The target is the Mlr4654 protein from Hyphomicrobiales.

Target sequence: MTLFRMAAFAALVFATSAQAADMAFFVKNLRKEAVAVELFSRDRETVWPGNDKVFLIDPGSQKSVPLTCNQGEHICYGAWVDGNDQISAGVGPDNDQPCDNCCFICVEHSTETIDLVP

Starting minibinder sequence: DEEEERELAREFMEFLTSSENLQFYLEWEESKDSAAGNEVASRFFARLRAEDPDLYERAMRLLRENIAQPVEEYTDGQLFTFLVAFAERMQ

Predicted structure:
């Protein structure tokens, strides 16, 4: 009788993939040009801001991006000079460039910093 | 401006951590998902607006100046998450 050892009791039903979380990114543009930014989920087909929009960050400016994501979700940034997507950073404008330091984990109440350097 | 933002951050955290509001902050910190956090945040903003409208308006201006999209596109929970993070980073 291993069943009684189930302590299944403590076995709470966990639906980790369905839990929404709020986090914020702080994006600082250290370039002389305006930079467009998108955030990409690696776990589903979600993009922020979505609807064919981008976060546009003026030269030398910092903007913040609060967002709602799924707890544990991997979120990567892509960035490019406004008007010239040949100058890019992160995973790029099409989320297809390799980048080890460009992805973050969605955790409730967490914050992350993205510095866009020349 | 940065000195003004730092003073706002200080005042915001003092209001949030005052004896009357500390339970909202603790409840928010213990929330496990965005729905729970948003419910608390909405109650907090309503209280802030009623009890310190000048601080409320300064916080709203900070949001409009710092958030990458119009603040109307965000929930109270998202805005509160930013404000807490902003205030903590300025300390």
């Amino acid at each position: 009788m291993t069943l009684f050892r189930m302590a299944a009791f403590a076995a709470l039903v966990f639906a980790t993939s369905a839990q929404a979380a709020d986090m914020a990114f702080f994006v600082k543009n250290l370039r002389k040009e305006a930079v467009a930014v998108e955030l990409f989920s690696r776990d589903r087909e979600t993009v922020w801001p979505g609807n064919d929009k981008v976060f546009l960050i003026d030269p030398g400016s910092q903007k913040s991006v609060p967002l709602t994501c799924n707890q544990g979700e991997h979120i990567c940034y892509g960035a490019w000079v406004d008007g010239n997507d040949q100058i890019s950073a992160g995973v790029g404008p099409d989320n297809d460039q390799p980048c080890d330091n460009c992805c973050f984990i969605c955790v409730e109440h967490s914050t992350e910093t993205i510095d866009l350097v020349p | 401006d940065e000195e003004e933002e730092r003073e706002l951050a200080r005042e915001f955290m003092e209001f949030l951590t005052s004896s009357e509001n500390l339970q909202f902050y603790l409840e928010w910190e213990e929330s496990k998902d965005s729905a729970a956090g948003n419910e608390v945040a909405s109650r907090f903003f309503a209280r802030l607006r009623a009890e310190d409208p000048d601080l409320y308006e300064r916080a709203m201006r900070l949001l409009r100046e710092n958030i990458a999209q119009p603040v109307e596109e965000y929930t109270d929970g998202q805005l509160f998450t930013f404000l807490v993070a902003f205030a903590e980073r300025m300390q």

All structures here were computed, so every effect on binding is a prediction and not a measurement.

The first trial made the swap I67D in a binder loop, where the isoleucine rested against target P66. When I67D was introduced into the starting design, predicted binding was greatly weakened, so the start remained the reference, meaning the best design so far. The aspartate only grazed target K63 through P66. Although binder F82 picked up P66, binder N66 and A68 lost their backbone hydrogen bonds to target S64. A charge in this nonpolar spot probably disturbed the loop's pairing with the target strand.

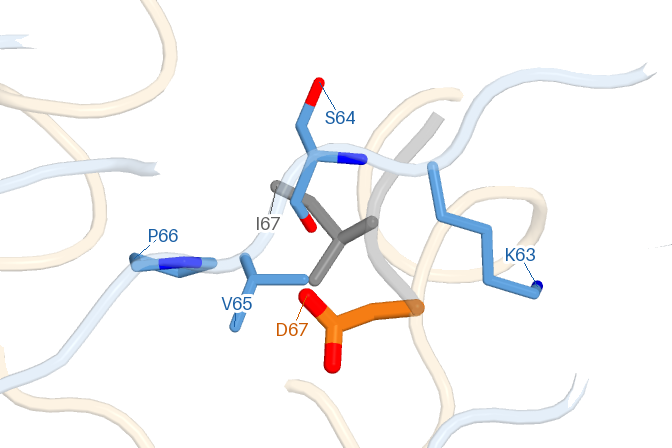
I67D near target K63, S64, V65 and P66, with the old side chain gray, the new one orange and target residues blue. Each close-up shows one of several predicted models, with close polar atoms joined by dashes; only those that persist from model to model count as bonds in the text.

Next came D33R, at a binder loop residue that only brushed target Q19, A20 and E108. Once we introduced D33R, what we saw was much looser predicted binding. The arginine just reached Q19, while binder K32 gained a salt bridge to target E108 and a hydrogen bond to target H109. Binder W28 and S31 lost their hydrogen bonds to H109, and binder S34 lost its backbone bond to target A20. The loop apparently gave up more than it gained.

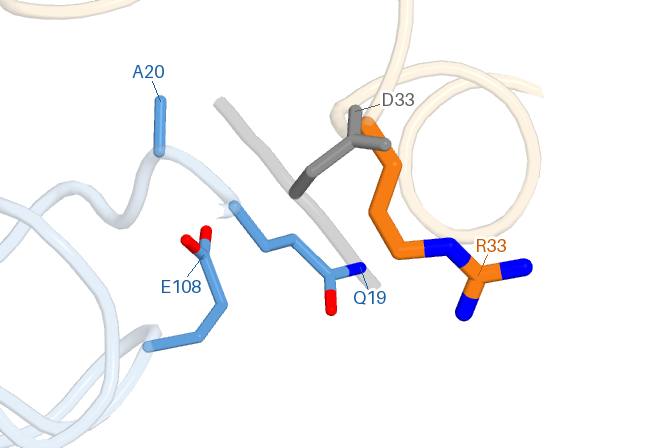
D33R with target Q19, A20 and E108.

Y74W enlarged a binder loop aromatic that lay against target P66. Honestly, the Y74W mutant looked like a big step backward in predicted binding. No reliable placement of the binder emerged, so there were no new contacts to read. The indole may have been too bulky for the space beside the proline.

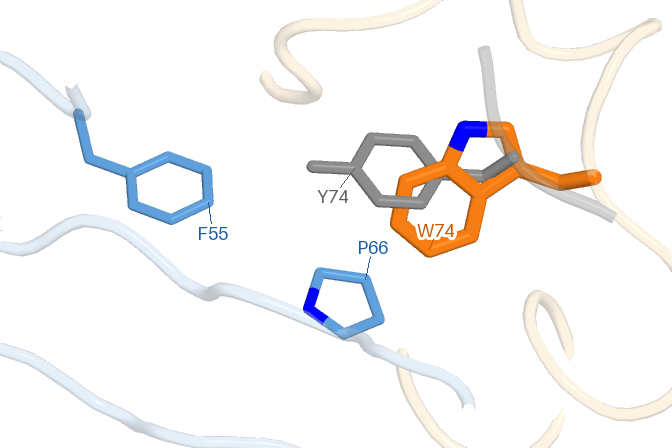
Y74W beside target F55 and P66.

In binder helix 5, R89L replaced an arginine that leaned on target F26 and hydrogen-bonded to target T113. With R89L, the binder's modelled hold on the target loosened. The leucine kept no consistent contact, probably because it lacked both the reach and the polar tip of arginine.

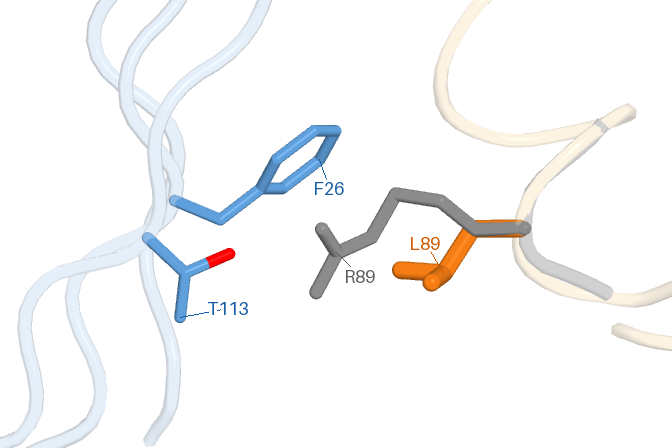
R89L with target F26 and T113.

D33Y put an aromatic ring in place of the binder aspartate that skimmed target Q19, A20 and E108. What D33Y did to predicted binding was weaken it sharply. The complex could not be modelled with confidence. The loop may have been sensitive to changes here, but there were no contacts to confirm that.

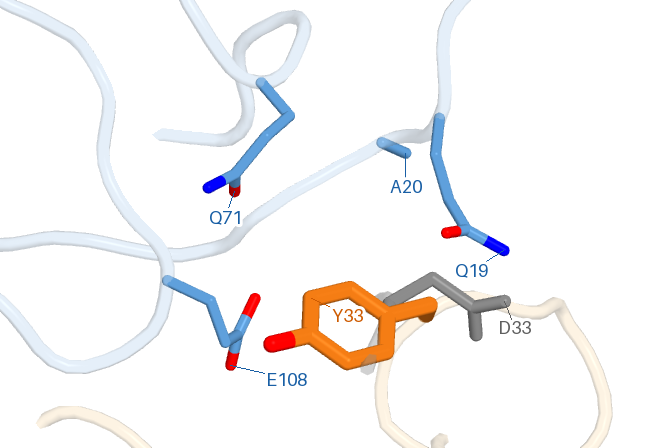
D33Y near target Q19, A20, Q71 and E108.

Y74F removed only the hydroxyl from the binder ring that sat on target P66. Against the reference, Y74F likely tied on predicted binding, and it was not kept. The phenylalanine still covered P66. Taken with the tryptophan result, this suggested that a six-membered ring suited the proline and that the hydroxyl added little.

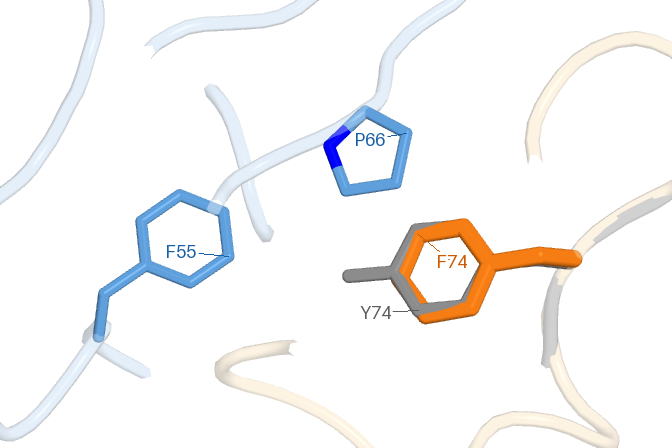
Y74F beside target F55 and P66.

D33N removed the charge but kept the approximate shape of the binder aspartate near target Q19, A20 and E108. When D33N was introduced into the reference, computed binding was severely weakened. The binder's position was again uncertain. Since asparagine is about the size of aspartate, bulk alone was unlikely to explain the sensitivity here.

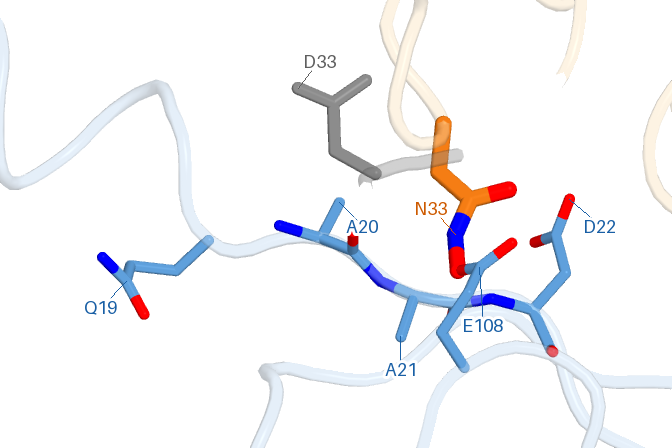
D33N with target Q19, A20, A21, D22 and E108.

In binder helix 2, W28T replaced a tryptophan that lay against target H109 and hydrogen-bonded to it through its backbone. On introducing W28T, we saw far looser predicted binding. The model gave no trustworthy arrangement of the complex. Threonine was probably too short to cover the histidine, and its branching near the backbone may also have strained the helix.

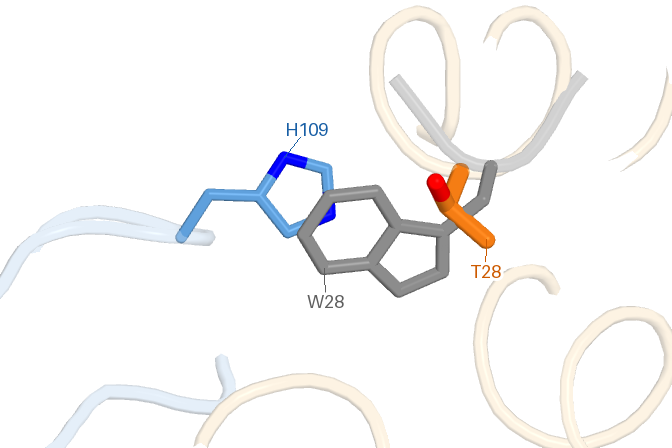
W28T next to target H109.

S34Y, in binder helix 3, changed a serine that nestled against target A20 and A21 and shared a backbone hydrogen bond with A20. Honestly, the S34Y mutant looked like a major setback in the predictions. The tyrosine touched target A20, D22 and T68, and binder K32 gained a backbone bond to target Q19. However, the backbone pairing with A20 disappeared, as did the bond from binder S31 to target H109. That close approach seemed to need a small side chain.

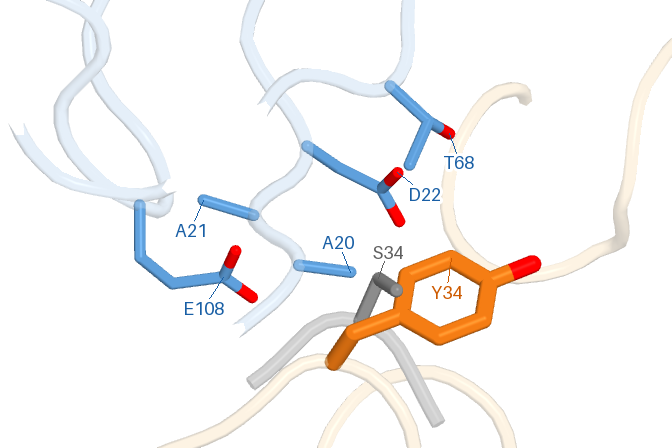
S34Y among target A20, A21, D22, T68 and E108.

A68D altered a binder loop alanine that touched target F55 and paired its backbone with target S64. With A68D, the binder's predicted hold loosened. The aspartate still met F55, but the S64 bond was gone. Binder E65 also lost its backbone bond to target K63, and binder Q69 came off F55. A carboxylate beside that nonpolar ring plausibly nudged the loop away from the strand.

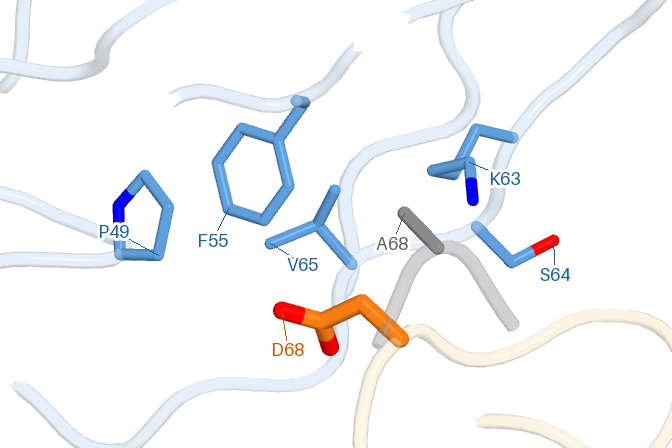
A68D with target P49, F55, K63, S64 and V65.

W28K put a long, positive side chain where the binder tryptophan had contacted target H109. What W28K did to computed binding was leave it about as it was, so W28 stayed. The lysine formed salt bridges with target D22 and E108, and binder Y25 moved onto H109. Meanwhile, binder S31 and S34 lost their hydrogen bonds to target H109 and A20. Unlike threonine, lysine seemed able to pay for the losses by reaching nearby acids.

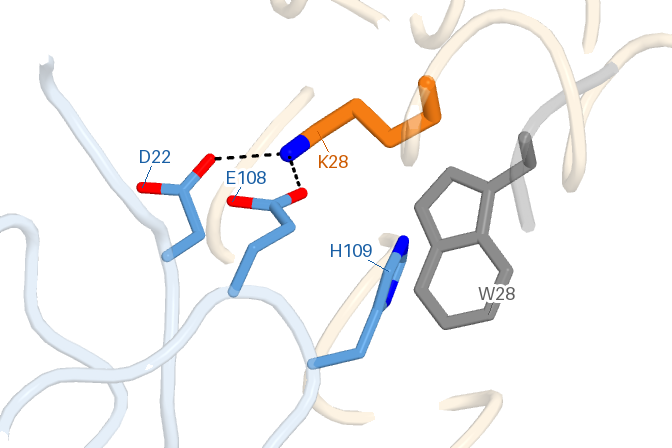
W28K with target D22, E108 and H109.

K32V changed a binder loop lysine that made only glancing contact with target Q19 and E108. Against the reference, K32V likely tied on modelled binding and was set aside. The valine made a backbone hydrogen bond to target Q71. The lysine's charge had apparently contributed little.

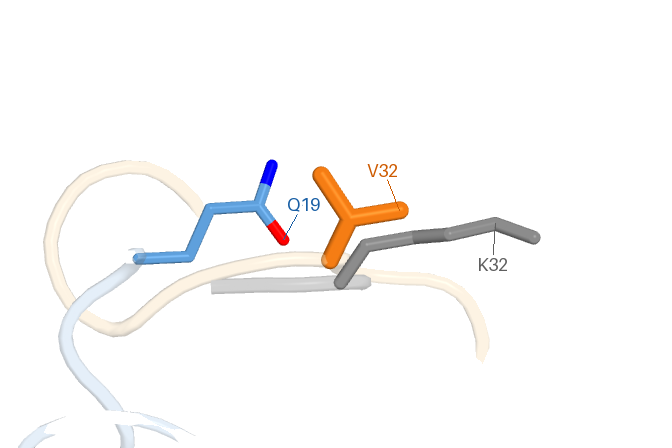
K32V near target Q19.

In binder helix 2, E29L replaced a glutamate that just grazed target H109. When E29L was introduced into the reference, predicted binding improved, and this design became the new reference. The leucine also only grazed H109, so the contacts did not explain the gain. Leucine favors helices and may have steadied this one, or removing a negative charge near an acidic part of the target may have helped.

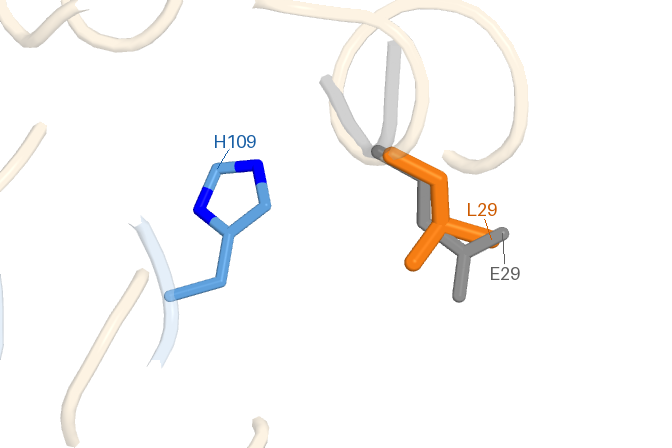
E29L beside target H109.

A85G removed the methyl group that binder helix 5 pressed against target F26 and T111. When we added A85G to the E29L design, what we saw was tighter predicted binding, and the reference now carried both swaps. The glycine hardly touched either residue. However, binder R89 gained a hydrogen bond to T111, binder T81 settled against target H109, and binder S31 added a backbone bond to H109. Glycine usually costs helix stability, but here it may have let the helix sit closer to the target.

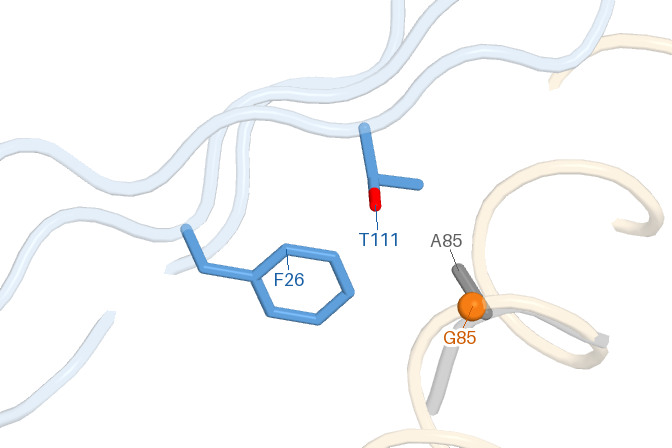
A85G with target F26 and T111.

L29G then removed the binder leucine side chain at the edge of target H109. Honestly, the L29G mutant looked like a step backward for predicted binding, so L29 stayed. The glycine still brushed H109, but binder S31 lost its backbone bond to that residue. This fitted the idea that position 29 supported the neighboring loop, which a flexible glycine would do less well.

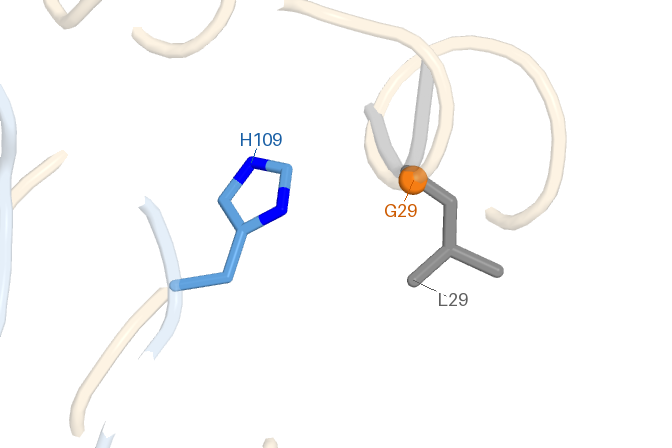
L29G beside target H109.

D33T placed a small, branched residue where the binder aspartate lightly met target Q19, A20 and E108. With D33T, the binder's modelled hold was essentially unchanged, and the swap was not carried forward. The threonine rested on Q19, and binder S34 gained a hydrogen bond to target D22, which perhaps offset the loss of aspartate. A negative charge was evidently not essential here, although this reference included E29L and A85G, unlike the one in earlier trials at this position.

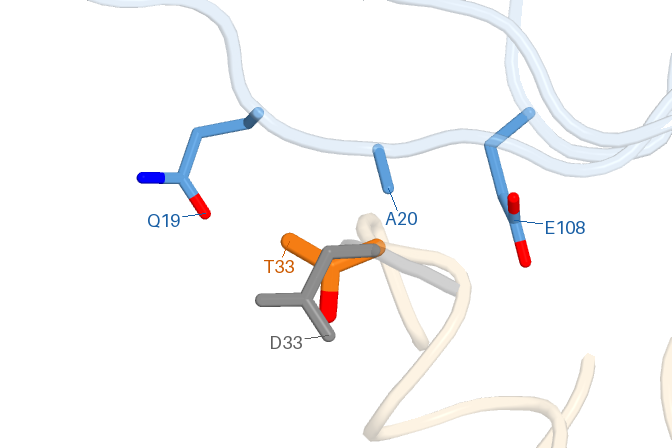
D33T with target Q19, A20 and E108.

R89Q shortened and neutralized the binder arginine, which now lay on target F26 and hydrogen-bonded to target T111 and T113. What R89Q did to predicted binding was weaken it. The glutamine kept the F26 contact but bonded to neither threonine. As with leucine, the likely problem was the loss of arginine's long reach and hydrogen-bonding tip.

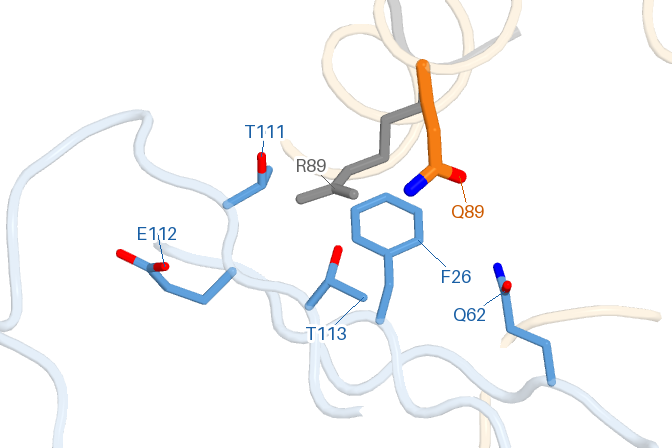
R89Q near target F26, Q62, T111, E112 and T113.

The best design overall was the start plus E29L and A85G. It was predicted to bind better than the start, and its interface was modelled with confidence.

Final sequence: DEEEERELAREFMEFLTSSENLQFYLEWLESKDSAAGNEVASRFFARLRAEDPDLYERAMRLLRENIAQPVEEYTDGQLFTFLVGFAERMQ

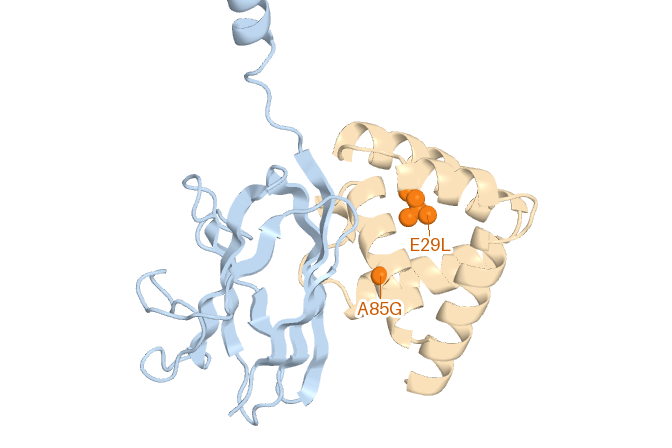
The final complex, with the target pale blue, the binder pale orange and the E29L and A85G positions shown as orange spheres.

Against this target, the predictions favor a binder that preserves close backbone pairing, from binder N66 and A68 to target S64 and from binder S34 to target A20. That goes with nonpolar residues at binder 67 and 68, facing target P66 and F55, and a small residue at binder 34. They also favor tyrosine or phenylalanine at binder 74. Along binder helix 5, where F82 and F86 meet target F26, they prefer glycine over alanine at 85, and arginine at 89 to reach target T111 and T113. Around target H109, they favor binder W28 and S31 with leucine at 29, although lysine at 28 was an even trade in the starting design.

The binder changes that the predictions argue against are aspartate at 67 or 68, tyrosine at 34, tryptophan at 74, threonine at 28, glycine at 29, and leucine or glutamine at 89. Binder 33 deserves care despite its faint contacts: the predictions support aspartate, or threonine alongside E29L and A85G, and strongly disfavor arginine, tyrosine and asparagine.